The target was a DUF4325 domain-containing protein from Alphaproteobacteria.

Target sequence: MIQYPMLANPAGSTTLAGSAMGRQMLAQLIEKTMPVSEPTLAFLDFAKVDIATGSFLREAVMGFRDFCRNAAGMIYPVVANANATIEEELATYLRGRNDAIWACTLDTDGTTTDPHILGELDSGQMNTIQLIAAHYPISAPDLAKLRPDDKIGTTAWNNRLATLSAKGMLKEVRHGKAKLFSPVMEAI

Starting nanobody, numbered sequentially along the chain: QVQLVESGGGLVQPGGSLRLSCAASGFDLEFFKLYWVRQAPGKGPEWLSHMQGLSDDKKYTDSVKGRFTISRDNAKNTLYLQMNSLKPDDTAVYYCVAKNFLFRDLIYWGQGTQVTVSS

Co-folded model of the target and the binder:
């Protein structure tokens, strides 16, 4: 796992505010990020951060998610240890954009608890990620077999899974010739 | 439009039975954790029972265990509460609640149905 503290100096200000600070954090996250050989969670750790503004969260958190999806495809960012106010700020931004990110509590020993999703997606995508979370690892053909009454074929399942993967909500796991999907965090 | 609509409440004598229904529209109960909650006059809400939409696991608070049974019918998109051996202390407004497993803020409440247990 990878852990990135969002608060560089705990003795200083505990407020992360504005687009300029967010872009500076994003640049630091990109600079620290090294290639990995297997799917790896990167925890953006908000421990001791009291306030993070929407513009900071957009640039730093969602900016880093987009960087990973486009340029570091085995790295999956997760928001860790954000207080309720920070989570609501990020969730509000994401709901306005049909977007989502995984969040959790990360202990000092690397144990994760309370995995959950911030934001909102359309109902088909929300239902799909919940099915994956209950039956992972699973392929699109096997999901079609699991859900014959939904009347959704393998191609349509593949499209839903690809959309979720592009948002960093699912990780792809190779198993022979099959593409298998799992949730970024195990929550069910 | 997303809706939860409770029905089946009413006046019943002590020792009697009622079956509450909660019909969902605009979303599938299968992908939610499902609850029955009651609120008696002048008291805080009491979370009585829940079940998961993807499994048959059921939980009950001690005050209703053995008397109340939660169940669902996914084909009818409806949640049920069978209430037996009713007591005057069961008098309350009963609500169904649906919480998404993963999306923290996705929570739906019904409007409630009155249950009155009295001679």
């Amino acid at each position: 796992m990878i852990q990135y503290p969002m608060l560089a100096n705990p003795a200083g200000s505990t407020t992360l505010a504005g687009s300029a600070m967010g872009r500076q954090m994003l640049a630091q996250l990109i600079e620290k990020t090294m290639p990995v050989s297997e799917p790896t969670l990167a925890f953006l750790d908000f421990a001791k951060v009291d306030i993070a503004t929407g513009s900071f969260l957009r640039e730093a958190v969602m900016g880093f998610r987009d960087f990973c999806r486009n340029a570091a495809g085995m790295i999956y960012p997760v928001v860790a240890n954000a207080n309720a106010t920070i989570e609501e700020e990020l969730a509000t931004y994401l709901r306005g954009r049909n977007d989502a990110i995984w969040a959790c509590t990360l202990d000092t020993d690397g144990t994760t608890t309370d995995p959950h999703i911030l934001g909102e997606l359309d109902s088909g995508q929300m239902n799909t990620i919940q099915l994956i979370a209950a039956h992972y690892p699973i392929s699109a053909p096997d999901l079609a077999k699991l859900r014959p009454d939904d009347k959704i074929g393998t191609t349509a399942w593949n499209n839903r899974l690809a959309t979720l993967s592009a948002k960093g909500m699912l990780k792809e796991v190779r198993h022979g010739k099959a593409k298998l999907f799992s949730p970024v965090m195990e929550a069910i | 439009q997303v809706q939860l609509v409770e029905s089946g409440g009413g006046l019943v004598q002590p020792g009697g039975s009622l079956r509450l229904s909660c019909a969902a529209s605009g979303f599938d109960l299968e992908f939610f954790k499902l609850y029955w909650v009651r609120q008696a006059p002048g008291k805080g809400p009491e979370w009585l029972s829940h079940m998961q939409g993807l499994s048959d696991d059921k939980k009950y608070t001690d005050s209703v265990k053995g008397r109340f049974t939660i169940s669902r019918d996914n084909a009818k998109n409806t949640l049920y509460l069978q209430m037996n051996s009713l007591k005057p202390d069961d008098t309350a407004v009963y609500y169904c609640v649906a919480k998404n497993f993963l999306f923290r803020d996705l929570i739906y409440w019904g409007q409630g149905t009155q249950v009155t247990v009295s001679s």

Every structure and outcome here reflects a model's prediction, not a laboratory measurement.

## Variant 1: Asp105Gly

By the model's reckoning, the Asp105Gly variant was a far weaker binder than its parent, the starting design. In the binder's CDR3, Asp105 had formed a salt bridge with target Arg95, while lying near the like charge of target Glu88. With glycine, no reliable binding geometry emerged. Losing the bridge or loosening the backbone may have been more than this version of the loop could tolerate.

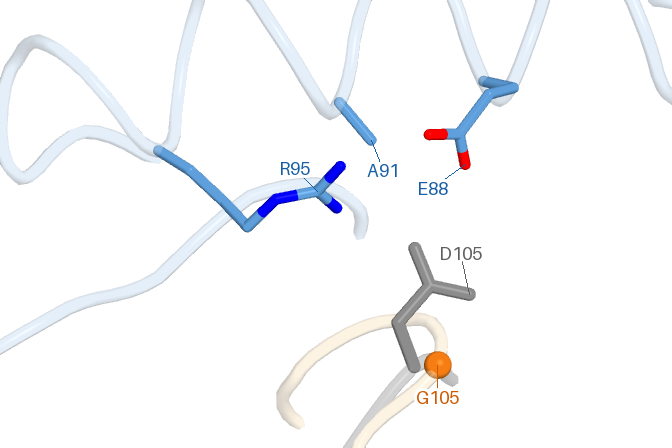
Asp105Gly, overlaid on the parent's pose, near target Glu88, Ala91 and Arg95, with the old side chain gray, the new orange and target residues blue. Only one of the repeated predictions is pictured each time, with dashes for its possible hydrogen bonds; the discussion ignores those that don't recur across predictions.

## Variant 2: Glu30Asn + Leu102Tyr

With Glu30Asn + Leu102Tyr applied, predicted binding weakened sharply. CDR1's Glu30 had paired with target Arg147. CDR3's Leu102 had nestled among target Trp102, Ile117, Ile129, Gln130 and Ile188, its backbone hydrogen-bonded to that of Ile117. The variant could not be placed with confidence. Asparagine lacks the charge and tyrosine may have crowded the site, but their effects could not be separated.

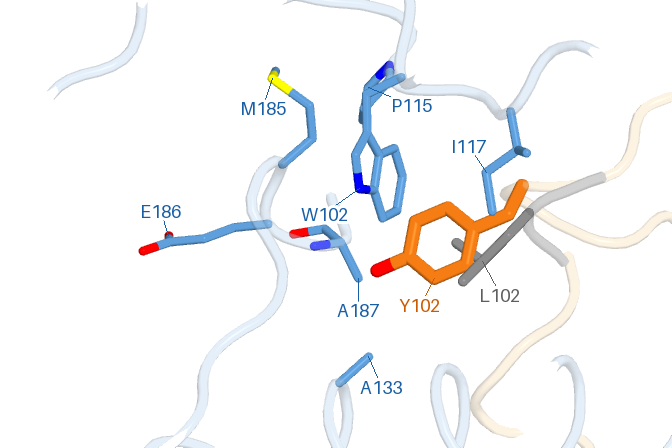
Leu102Tyr near target Trp102, Ile117, Ala133 and Ala187.

## Variant 3: Phe101Pro

For Phe101Pro, the model indicated improved binding, and the variant became the parent. Phe101 in CDR3 had rested on target Ile188, whereas proline lay against Gln130 on a target helix. Binder Phe103 lost contact with Ile129, and binder Arg104 lost its salt bridge to Glu87 and its backbone bond to Ile117. The contacts therefore did not explain the gain; proline may have stiffened the loop in a useful shape.

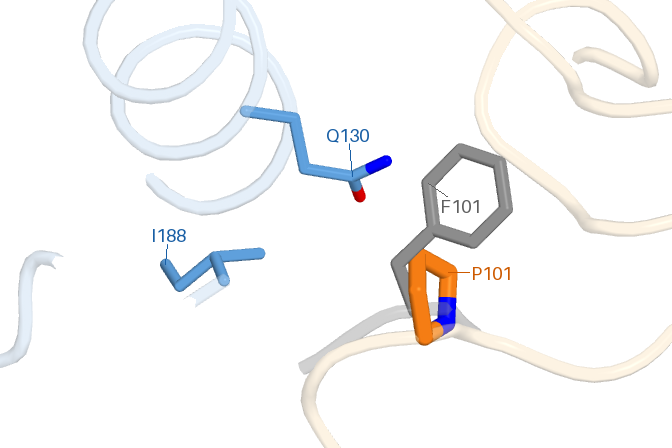
Phe101Pro with target Gln130 and Ile188.

## Variant 4: Phe103Asn

Once Phe103Asn was made, the modelled interaction was severely undermined. The CDR3 phenylalanine had covered target Ile117, Gly119 and Met126, where a strand, a loop and a helix come together. Asparagine yielded no dependable complex, plausibly because a small polar amide was a poor match for this largely nonpolar surface.

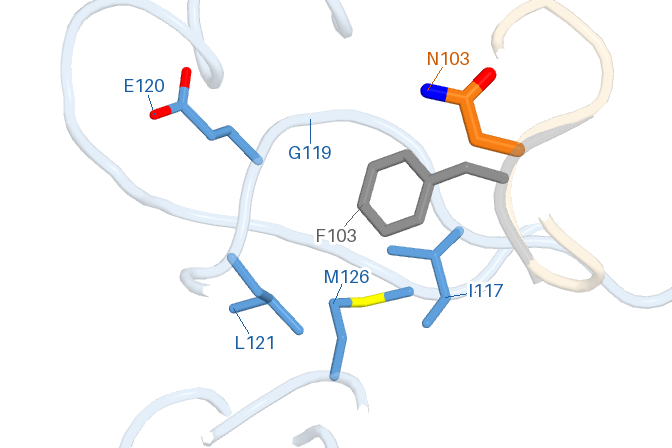
Phe103Asn, overlaid on the parent's pose, near target Ile117, Gly119 and Met126.

## Variant 5: Phe103Tyr

The binding prediction for Phe103Tyr was essentially no change, and the parent was retained. Tyrosine kept the packing against target Ile117 and Met126, gave up Gly119, and hydrogen-bonded to the backbone of Leu121. Binder Arg104 regained its bridge to Glu87, while binder Leu102 lost contact with target Trp102. The ring seemed to be what mattered, with the hydroxyl bringing no net benefit.

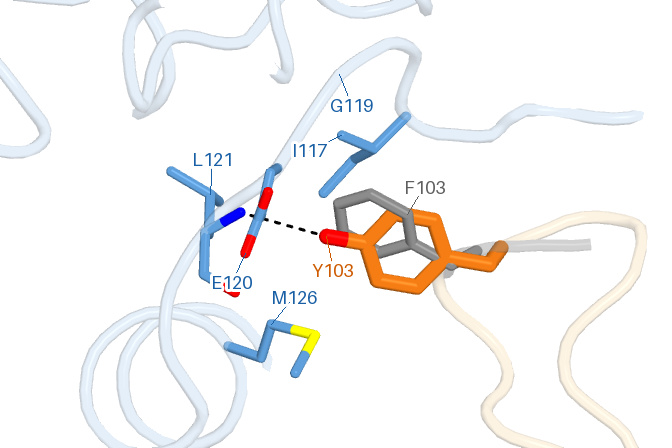
Phe103Tyr with target Ile117, Leu121 and Met126.

## Variant 6: Phe31His

The model judged the Phe31His variant a much weaker binder than the parent. Phe31 in CDR1 had lain along the target helix at Asn127, Gln130 and Leu131, with a backbone hydrogen bond to Gln130. Histidine left the binding mode uncertain. Although aromatic, it is smaller and more polar, and probably covered Leu131 less well.

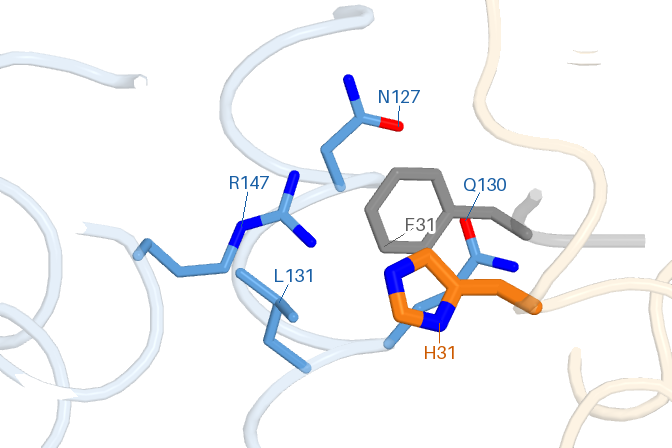
Phe31His near target Asn127, Gln130 and Leu131.

## Variant 7: Asp28Ala + Leu54Lys

When Asp28Ala + Leu54Lys was applied, binding was expected to weaken. Position 28 in CDR1 only grazed target Asn127, before and after. In CDR2, Leu54 had packed against target Gln130, but lysine lay against Ala134 and Ile188 instead. Binder Pro101 and Leu102 also left Gln130, and Phe31 left Asn127. This looser hold on the helix suggested lysine as the cause, though it was not tested alone.

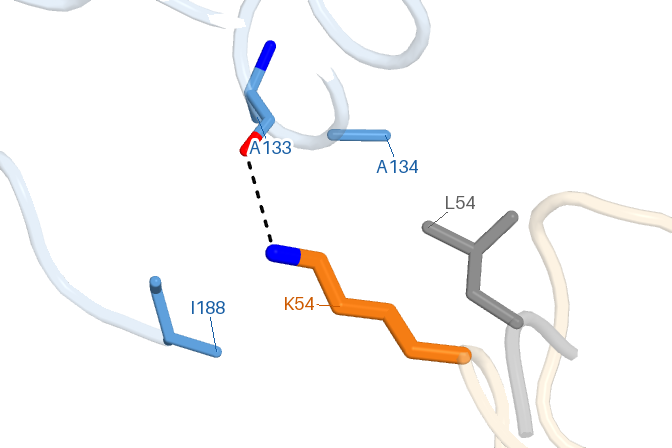
Leu54Lys, with the parent overlaid on the new pose, near target Ala133, Ala134 and Ile188.

## Variant 8: Asp28Glu

For Asp28Glu, the computed result was about the same binding, and the substitution was not kept. Aspartate had only brushed target Asn127, whereas the longer glutamate hydrogen-bonded to it. A bond at the rim of an interface competes with water, which may be why it added nothing appreciable.

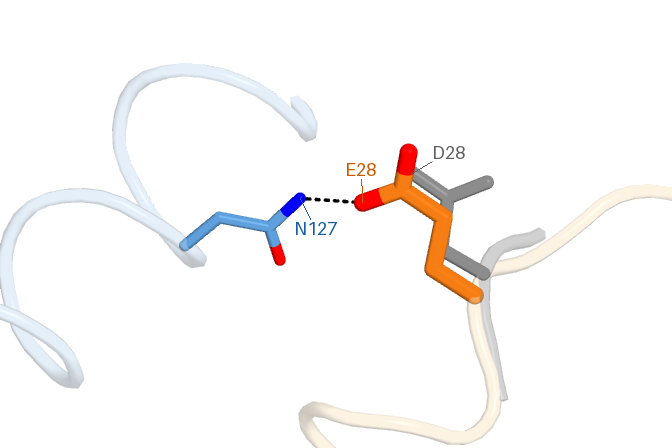
Asp28Glu with target Asn127.

## Variant 9: Gly53Ala

Once Gly53Ala was made, the predicted interaction was greatly strengthened, and this variant became the parent. Gly53 in CDR2 had made no consistent contact, and alanine only just reached target Gln130. In CDR3, however, Phe103 recovered its packing on Ile129 and Arg104 its backbone bond to Ile117. The benefit was probably indirect, with the methyl group restricting CDR2 and helping to seat the neighboring loops.

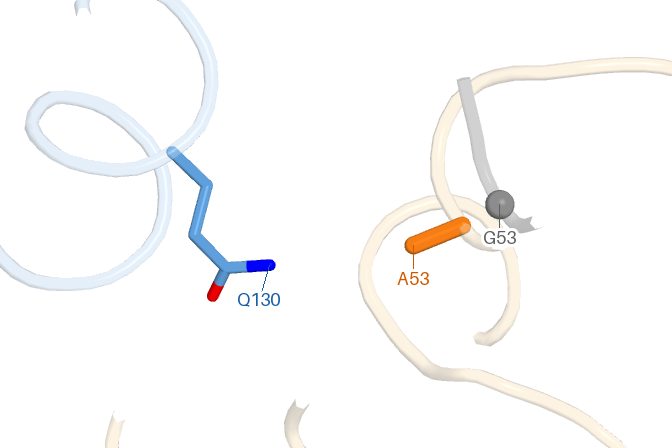
Gly53Ala with target Gln130.

## Variant 10: Leu54His + Leu106Gln

The prediction for Leu54His + Leu106Gln was a large loss of binding. Leu54 had covered target Gln130 and Leu131, while histidine lay against Ala134. In CDR3, Leu106 had packed against target Met126, which glutamine scarcely reached. Binder Leu102 gained Ile129, but Phe103 lost it along with Glu120, and Pro101 left Gln130. Both substitutions put polar groups where leucine had covered the helix, so either could have been responsible.

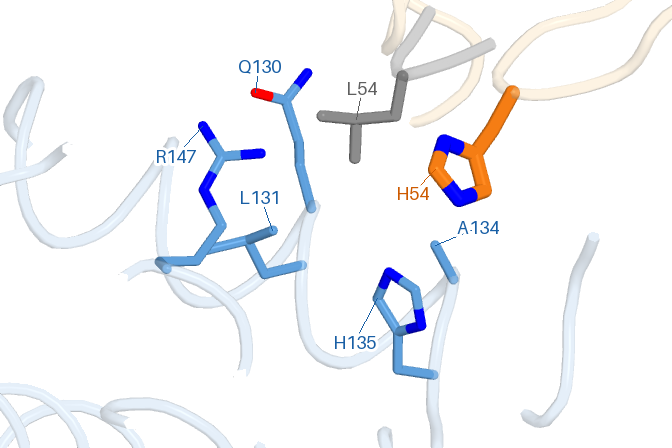
Leu54His near target Gln130, Leu131 and Ala134.

## Variant 11: Phe31Leu + Leu54Ile

As modelled, the Phe31Leu + Leu54Ile variant bound more weakly than the parent. Leu31 kept the contacts with target Gln130 and Leu131 but not Asn127, and Ile54 exchanged Gln130 and Leu131 for Ala134. Binder Asp28 gained a salt bridge to Arg147, Pro101 moved from Gln130 to Ile188, and Leu102 replaced Phe103 against Ile129. Binder Arg104 lost its backbone bond to Ile117. Both new residues were hydrophobic, so shape apparently mattered too, at one or both positions.

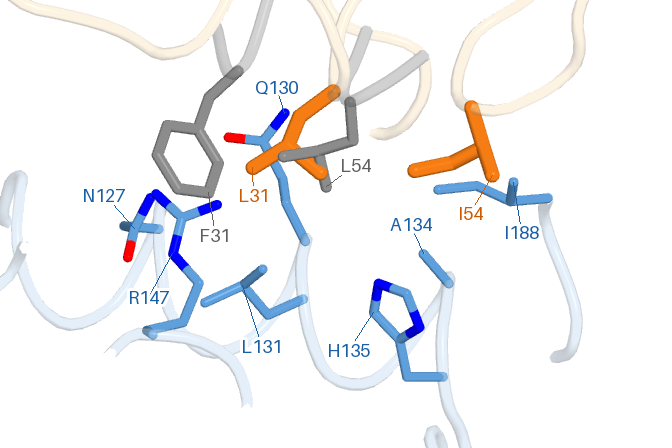
Phe31Leu + Leu54Ile near target Asn127, Gln130, Leu131 and Ala134.

## Variant 12: Phe103Ala

With Phe103Ala in place, computed binding weakened. In this parent, the ring had spanned target Ile117, Glu120, Leu121, Met126 and Ile129; alanine merely skimmed Met126. Binder Leu102 picked up Ile129, but Asn100 lost its hydrogen bond to Gln130, Arg104 its backbone bond to Ile117, and Leu106 its contact with Met126. The ring thus appeared both to fill the site and to brace the rest of CDR3.

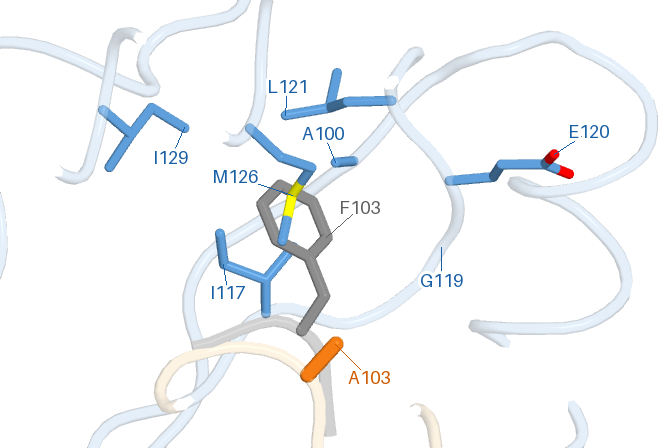
Phe103Ala near target Ile117, Leu121, Met126 and Ile129.

## Variant 13: Asp105Gly + Leu106Phe

For Asp105Gly + Leu106Phe, the model reported improved binding, and the pair was carried forward. Gly105 made no lasting contact, shedding both the bridge to target Arg95 and the likely repulsion from Glu88. Phe106 kept leucine's contact with Met126 and extended to Glu120, which Phe103 relinquished. Binder Leu102 gained Ala187 and Ile188.

Asp105Gly alone had been strongly disfavored in the starting design, so its effect evidently depended on context. The larger ring may have compensated, or Ala53 and Pro101 may already have steadied the loops. Neither substitution was tested alone in this parent.

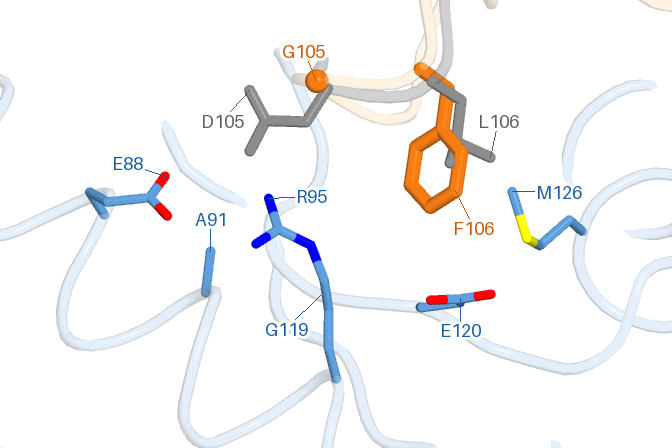
Asp105Gly + Leu106Phe near target Glu88, Arg95, Glu120 and Met126.

## Variant 14: Leu54Arg

Once Leu54Arg was made, predicted binding was badly undermined. Arginine abandoned leucine's place on target Gln130 and Leu131, lying against Ala134 and hydrogen-bonding to the backbone of Ala133. Binder Phe31 shifted from Asn127 to Ala134, and Pro101 left Gln130. Asp28 displaced Glu30 as the partner of target Arg147 and gained a backbone bond to Asn127. As in every variant altered at position 54, contact moved toward Ala134, suggesting that leucine held the binder in register along the helix.

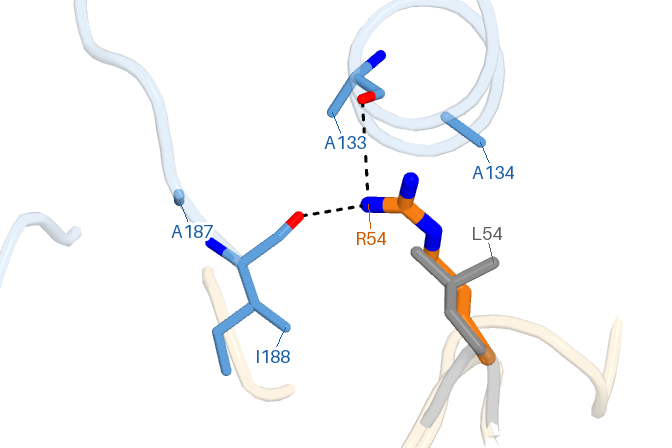
Leu54Arg, with the parent overlaid on the new pose, near target Ala133 and Ala134.

## Variant 15: Phe31Ser

The computed verdict on Phe31Ser was a large loss of binding. Serine preserved the backbone hydrogen bond to target Gln130 but none of the ring's packing against Asn127, Gln130 and Leu131. Together with the histidine variant, this implied that the position needed a broad nonpolar side chain.

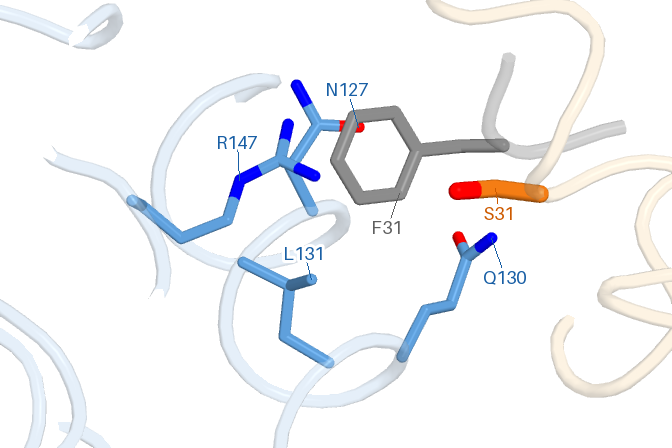
Phe31Ser near target Asn127, Gln130 and Leu131.

## What the predictions favored

The best design was variant 13, carrying Gly53Ala + Phe101Pro + Asp105Gly + Leu106Phe. It had a confidently modelled interface and was predicted to bind far better than the starting nanobody.

Final sequence: QVQLVESGGGLVQPGGSLRLSCAASGFDLEFFKLYWVRQAPGKGPEWLSHMQALSDDKKYTDSVKGRFTISRDNAKNTLYLQMNSLKPDDTAVYYCVAKNPLFRGFIYWGQGTQVTVSS

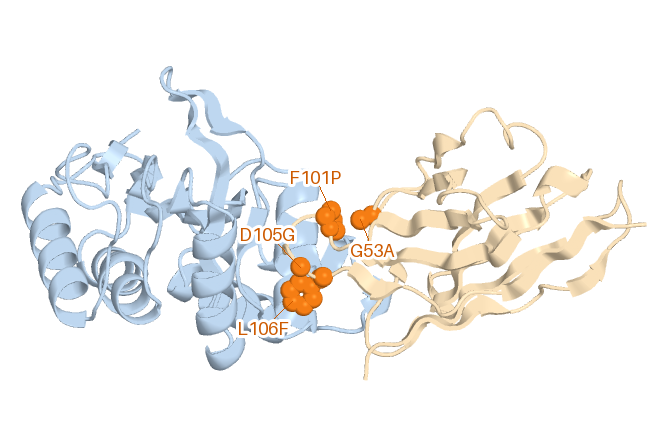
The final complex, with the target pale blue, the binder pale orange and the side chains that differ from the start as orange spheres.

The predictions favored nonpolar coverage of the target helix from Met126 to Leu131 and the adjacent strand at Ile117. On the binder, this meant phenylalanine at 31, leucine at 54, and phenylalanine or tyrosine at 103. Leu102, replaced only as part of a pair, packed against target Trp102 and Ile117. Alanine at 53 and proline at 101 probably helped by shaping the loops, while Phe106 with Gly105 extended the coverage around Met126 and Glu120.

Polar contacts framed this core: binder Asp28 with target Asn127, Glu30 with Arg147, Asn100 with Gln130, and Arg104 with Asp114 and His116. The backbones of binder Leu102 and Arg104 paired with that of Ile117. Additional side-chain hydrogen bonds from positions 28 and 103 brought no predicted gain.

The models argued against small or polar replacements for the rings at 31 and 103, against exchanging Leu54, especially for arginine, and against removing Asp105 from an otherwise unchanged starting design.